# Side-chain swaps in a minibinder for an AprI/Inh family inhibitor

The target is an AprI/Inh family metalloprotease inhibitor from an unclassified Pseudomonas.

Target sequence: MTPQTLSCRAAAWLLATLMMFYGAITMASSLLLADPSELVGHWQLQQAAQPGNSCALDLLQNAALGDGAECLSKWIGEAAVGWFPEPDGIAITGREGSRVIFFSRQKEGLYEARLKTDELIVLQRAR

Starting binder sequence: MRIVEKRLRVAGREYALRIVLDGDRVVVHVDPDGRYRASPDEVSEEILRMIEEVLRAAGDRPVNLFNIHLETRQAAVFYRDGSSEVLTLQ

The predicted pose of the binder on its target:
């Protein structure tokens, strides 16, 4: 009369175990650098106060910037040629490899930086 | 920011490196043609050990460049074939 009670208890244990295992994995990953392959691709730059002032920005597999590098260079007033993942964001690098601007992660697919003028610029995945 | 060019031998392989030291970040470019000149400038033994650990983990795969974040001891590695990985360093 109670074959269902054994199935329910087994299912509860499996779900609890999976939740504990799954939760531990997701918590640990929050401290890791993003794999470059997760960031490679096509993005859009936009000045927050002037949304019509936008550019594409391509993050390439070789850590170089592609299309849009000249546009970003113009906005920041110095050469923007490369990129690297950092905890909590994306660093843009100059010709010598130093960081020239940093885009802070606000949420998945949304990054922000401030220009020297304190103007906010937004980096988002292009759709 | 400091730029140091070094040659290192790791796991039987010789590497010509350009090492960019910028605060908490270390960026290492691997020169496939060996054209970087050796610099008299020094890099701390701790940073050199981390660089060697990345190169040892890469093994036979040709490395293009990698970025080490010192505080978290993590490295993002860009291989010459376009693949990548993230390493946690000791």

All structures and binding effects here are model predictions, and none is an experimental finding.

## The binder's sheet, opposite target L33 and F84

The template, meaning the best design so far, is initially the starting binder. Its R18 (strand 2) grazes target R95 and E96, while V86 (strand 6) rests against target L33 and D35. What's the verdict on R18G+V86E?

Very unfavourable: predicted binding is far weaker, with no reliable placement on the target. Glutamate may repel target D35, and glycine may loosen the strand.

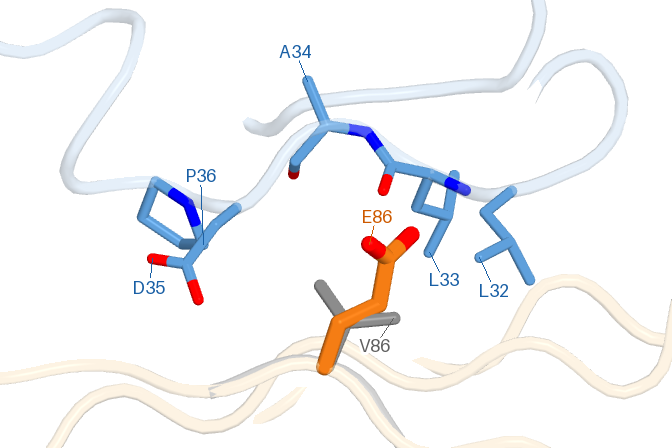
V86E, overlaid on the template's pose near target L33 and D35, with the old side chain gray, the new one orange and target residues blue. These views use one predicted model apiece and draw its polar contacts as dashes; only those that persist from model to model count as bonds in the text.

Binder V20 (strand 2) touches target G97, and N67 (strand 4) meets target F84 and hydrogen-bonds to the P85 backbone. Does V20S+N67P improve on the template?

Yes, predicted binding improves, and this mutant becomes the template. S20 makes no lasting contact, P67 lies against target F84, and binder T72 reaches target L31. Proline's nonpolar ring may suit the aromatic surface enough to offset the lost hydrogen bond.

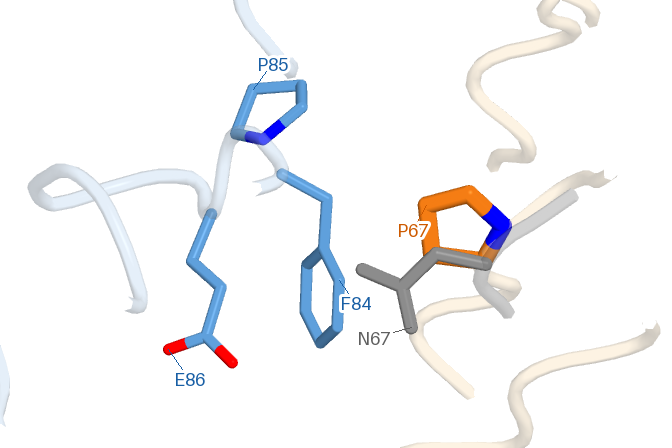
N67P beside target F84, P85 and E86.

On binder strand 4, N64 hydrogen-bonds to the target's N62 backbone and H69 touches target P87; V86 still meets target L33 and D35. How does N64R+H69F+V86A affect affinity?

Predicted affinity increases greatly, and all three swaps carry forward. F69 spreads across target L33, F84, E86 and P87, R64 leans on N62, and A86 only brushes the target. Binder T72 loses its contact. Phenylalanine covering a largely nonpolar patch is a plausible cause, though this mutant cannot separate the swaps.

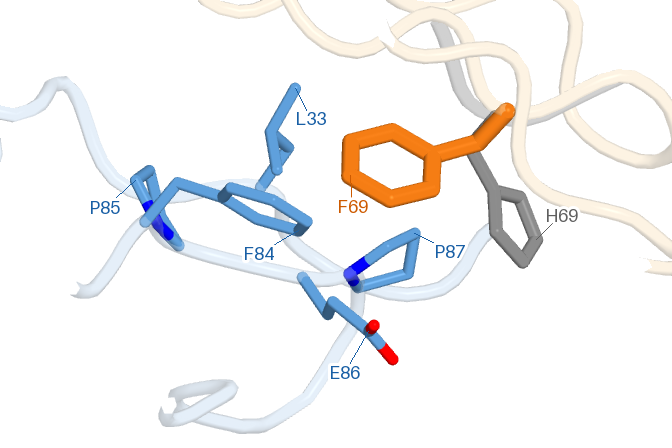
H69F among target L33, F84, E86 and P87.

Binder P67 sits against target F84, and A86 skims target L33, A34 and D35. Is P67L+A86T harmful or helpful?

Harmful, according to the prediction, so the template stays. L67 keeps F84 and T86 presses on L33 and D35, but binder R25 loses touch with target F84 and R99, and binder L65 with target A63. The larger side chains may nudge the sheet out of position.

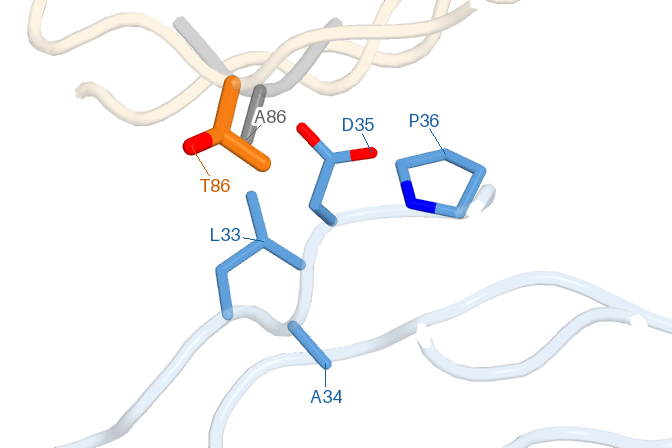
A86T beside target L33 and D35.

## The face opposite target P36 and A63

Binder L65 (strand 4) touches target A63. Binder S84 (strand 6) sits against target P36 and hydrogen-bonds to D35 and the S37 backbone. Does L65A+S84W hurt binding?

Yes, predicted binding suffers badly, and no dependable bound arrangement emerges. Tryptophan probably overfills serine's small polar site, while alanine offers less nonpolar surface.

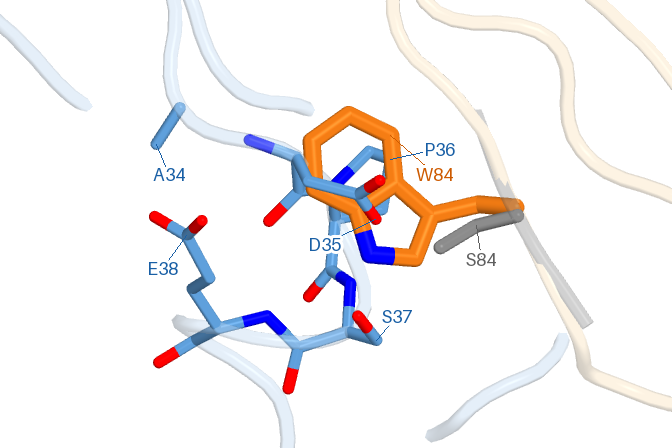
S84W, overlaid on the template's pose near target D35, P36 and S37.

Binder R25 (strand 3) forms a salt bridge with target E86 and touches F84 and the like-charged R99. Binder F69 covers the target's L33/P87 patch, and F78 (strand 5) nestles among target P36, A63, W83, F84 and P85. Is R25F+F69N+F78M a stronger binder than the template, or a weaker one?

A much weaker one in the model, which cannot place it with confidence. Removing a salt bridge and both aromatic anchors probably leaves too little grip.

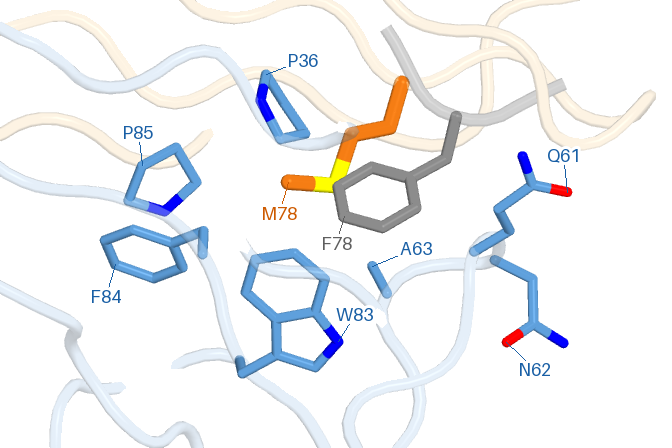
F78M with target P36, A63, W83, F84 and P85.

Binder V27 (strand 3) touches target F84, R64 touches target N62, and S84 hydrogen-bonds to target D35 and S37. What's the verdict on V27Q+R64Y+S84H?

Strongly unfavourable, with far weaker predicted binding. Q27 and Y64 keep the same partners. H84 reaches target Q61 and retains the S37 bond but gives up D35, and binder M1 leaves target S98. Losing serine's fit, or putting polar glutamine against an aromatic ring, may outweigh the gains.

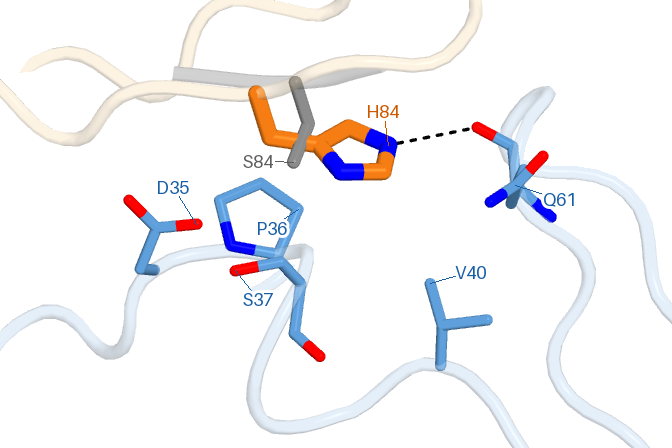
S84H near target D35, P36, S37 and Q61.

Binder A76 (strand 5) lies against target P36 and P85, while F69 and F78 flank target F84. Does F69I+A76P+F78Y bind better than the template?

No, predicted binding declines steeply, leaving no trustworthy complex. Proline may disrupt strand 5, isoleucine lacks a flat ring, and tyrosine adds a hydroxyl to mostly nonpolar surroundings. Any of these could be responsible.

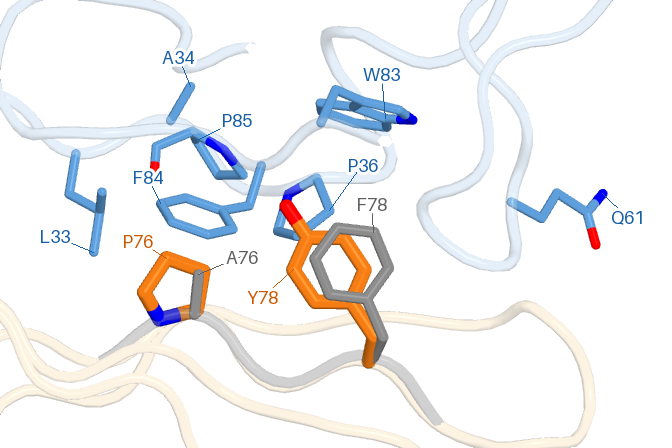
F78Y and A76P, overlaid on the template's pose near target P36, W83, F84 and P85.

Binder R18 has no consistent partner, L65 meets target A63, and A86 skims target L33 to D35. What does R18Y+L65F+A86S do to affinity?

Computed affinity decreases sharply. Y18 stays unengaged, F65 keeps A63, and S86 gains hydrogen bonds to target D35. However, binder S84 loses its own D35 bond, and F78 loses target W83. The new bonds may simply replace a better one, or F65 may displace F78.

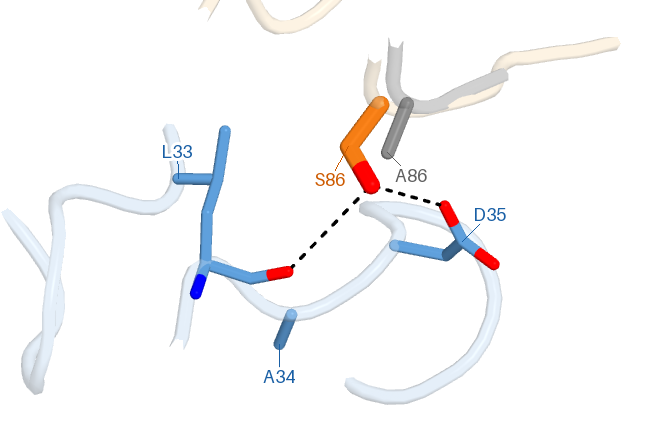
A86S beside target L33, A34 and D35.

## Around target N62, P87 and E96

On binder strand 2, R18 remains unengaged and S20 grazes target E96; on strand 4, R64 leans on target N62. Is R18K+S20V+R64H harmful or helpful?

Helpful, the prediction suggests, and this mutant becomes the template. H64 both touches target N62 and hydrogen-bonds to its backbone, and binder D22 gains a bond to the target's R99 backbone. K18 has no stable partner, and V20 only brushes target E96 to S98. The added hydrogen bonds may explain the gain, though no swap is tested alone.

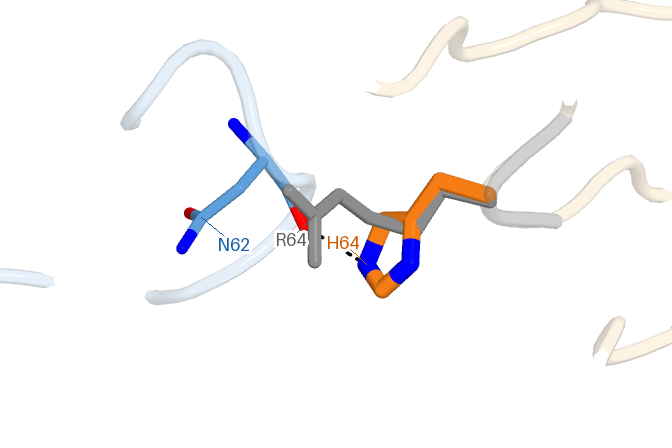
R64H beside target N62.

Binder V27 and F69 both touch target F84, while Q74 (strand 5) meets target L33 and hydrogen-bonds to the L31 backbone. Does V27I+F69V+Q74K hurt binding?

Yes, severely in the prediction, and where the mutant sits becomes uncertain. Valine probably cannot span phenylalanine's patch, and lysine may be a poor substitute for glutamine's amide.

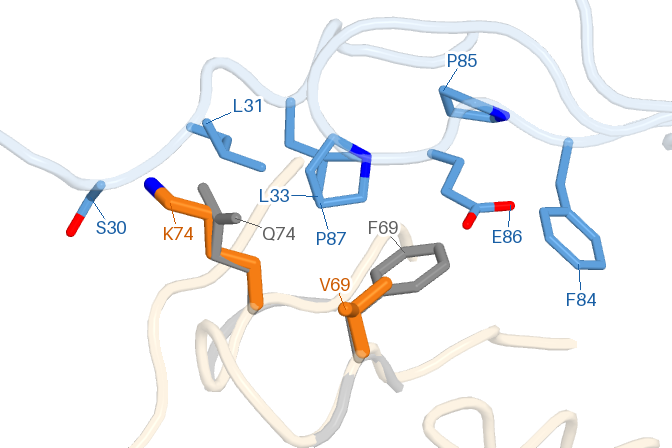
F69V and Q74K, overlaid on the template's pose near target L31, L33, F84 and P87.

Binder F69 spans target L33, F84, E86 and P87, whereas E85 (strand 6) only grazes target D35 and P36. Which better describes F69K+E85R, stronger than the template or weaker?

Weaker, as modelled. K69 retains only P87 and brings positive charge near target R99, and binder D22 loses its bond to that residue. R85 stays marginal, so lost coverage and repulsion at position 69 seem the likelier causes.

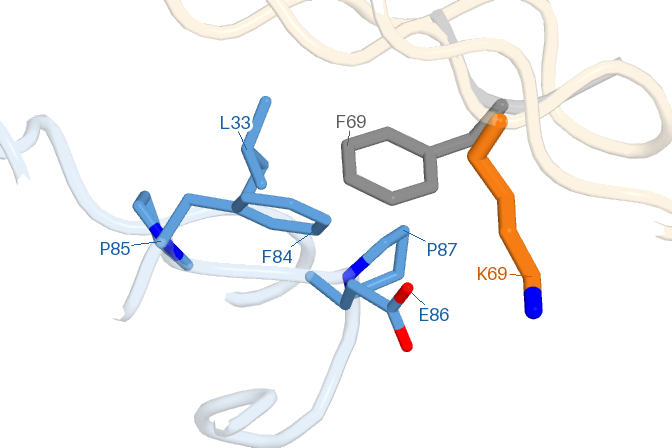
F69K near target L33, F84, E86 and P87.

Binder L65 touches target A63, and F78 occupies the site around target P36 and W83. What's the verdict on L65T+F78L?

Very unfavourable, with much weaker binding expected. T65 shifts to target F84, L78 touches only target N62, and binder H64 lets go of N62. A new salt bridge from binder K18 to target E96 does not compensate. Leucine apparently fails to fill the ring's place.

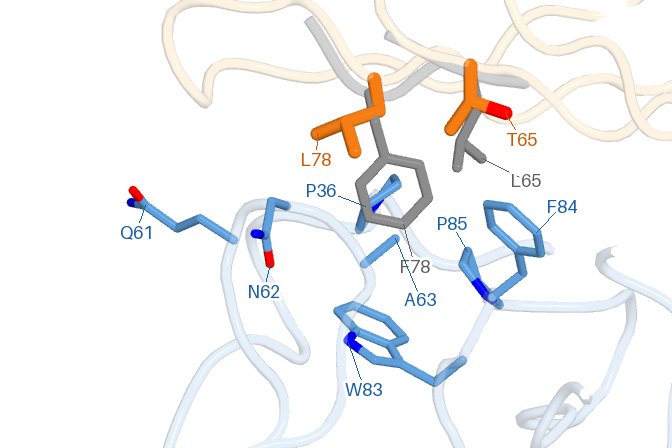
F78L and L65T near target P36, N62, A63, W83 and F84.

## The sheet's rim and centre

Binder H64 hydrogen-bonds to target N62, P67 rests on target F84, and A86 now contacts target L33. Does H64L+P67L+A86T improve on the template?

No, predicted binding declines greatly. L64 touches N62 without the hydrogen bond, L67 keeps F84, and T86 adds D35. Binder D22 loses target S98 and R99, and R25 loses F84. P67L+A86T was already unfavourable in an earlier template, and removing histidine's bond may deepen the cost.

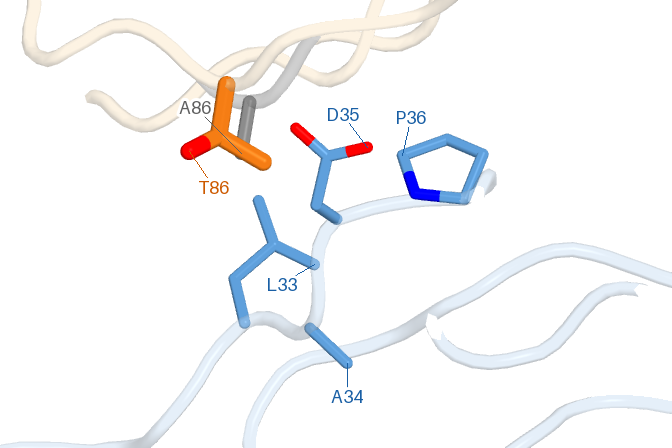
A86T with target L33, A34 and D35.

Binder M1, in the terminal loop, touches target E96 and S98; L65 meets target A63, and E85 grazes target D35 and P36. How does M1G+L65F+E85P affect affinity?

Predicted affinity decreases. The G1 backbone bonds to target S98, F65 adds target F84, and P85 stays marginal. Binder A86 gains a backbone bond to target D35, but S84 loses its bond there. That loss also accompanied L65F before, hinting that the extra bulk shifts the interface.

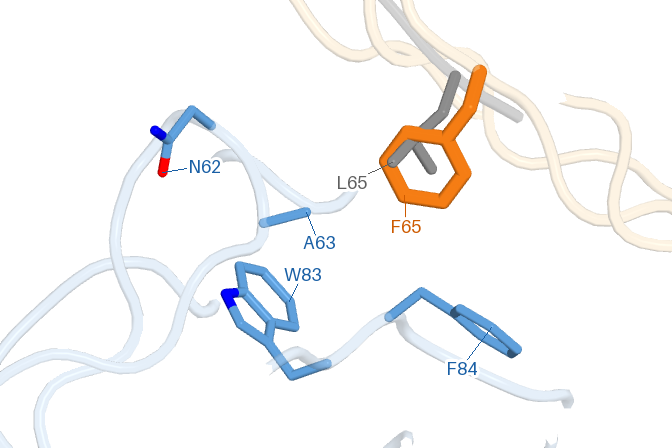
L65F near target A63 and F84.

Binder D22 (strand 2) touches target S98 and bonds to the R99 backbone, A76 lies against target P36 and P85, and A86 meets target L33. Is D22E+A76F+A86V harmful or helpful?

Very harmful by prediction, with no convincing docked structure. The starting binder accommodated V86, so suspicion falls more on phenylalanine crowding the target's prolines, or on glutamate's extra length.

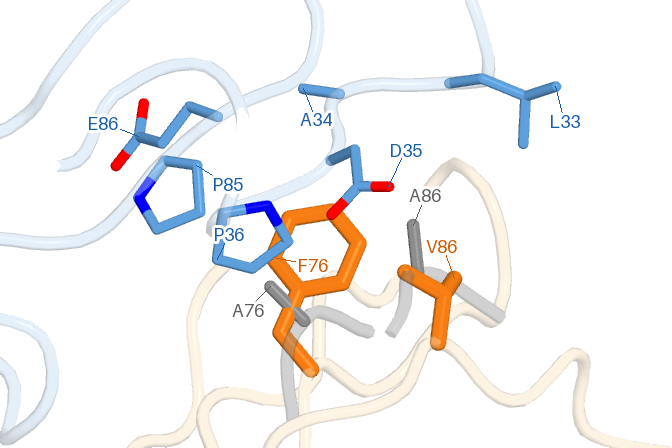
A76F and A86V, overlaid on the template's pose near target L33, D35, P36 and P85.

Binder M1 touches target E96 and S98, and F78 contacts target P36, A63, W83, F84 and P85. Does M1L+F78M hurt binding?

Yes, predicted binding is far weaker. L1 keeps only S98, while M78 holds P36, A63 and W83 but loses F84 and P85. Flexible methionine probably cannot match the ring's broad surface.

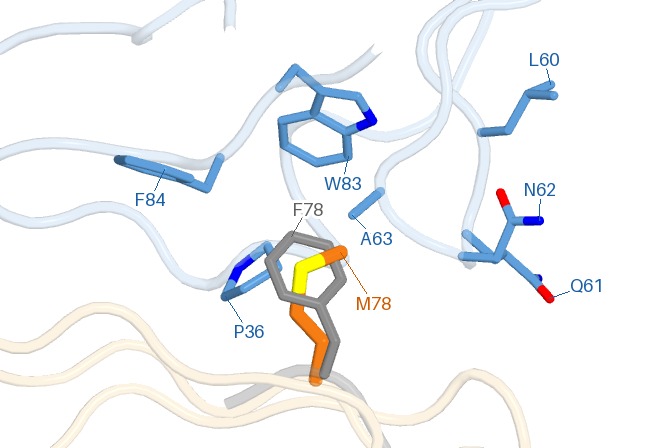
F78M among target P36, A63, W83 and F84.

## What this target wants

The best design is the template produced by R18K+S20V+R64H. It differs from the start by R18K+N64H+N67P+H69F+V86A and is predicted to bind far better, with a confidently modelled interface.

Final binder sequence: MRIVEKRLRVAGREYALKIVLDGDRVVVHVDPDGRYRASPDEVSEEILRMIEEVLRAAGDRPVHLFPIFLETRQAAVFYRDGSSEALTLQ

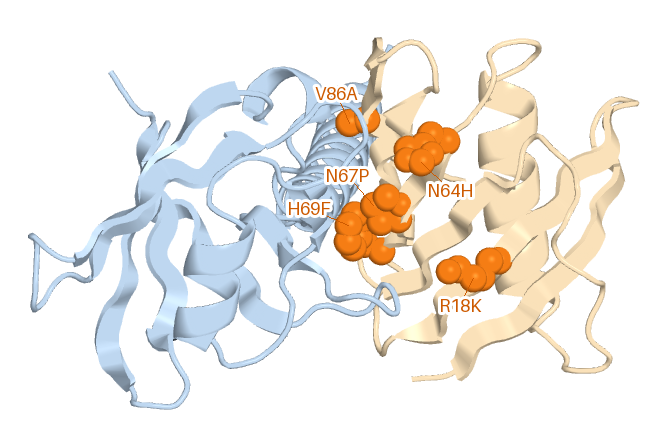
The final complex, with the target pale blue, the binder pale orange and side chains that differ from the start as orange spheres.

The predictions favour phenylalanine at binder positions 69 and 78, covering the nonpolar surface from target L33 and P87, across F84, to P36 and W83. Every mutant replacing either phenylalanine fares worse. Around them, the preferred binder residues are modest and nonpolar: V27, L65, P67, A76 and A86.

At the rim, the models favour polar side chains with well-placed partners. Binder R25 pairs with target E86, H64 with the N62 backbone, D22 with the R99 backbone, Q74 with the L31 backbone, and the small S84 with D35 and S37.

They disfavour extra bulk at binder positions 65, 76 and 84, proline at 76, lysine at 69, glutamate at 86, and new contacts that displace existing ones. Because every mutant combines swaps, these preferences for individual positions remain inferences.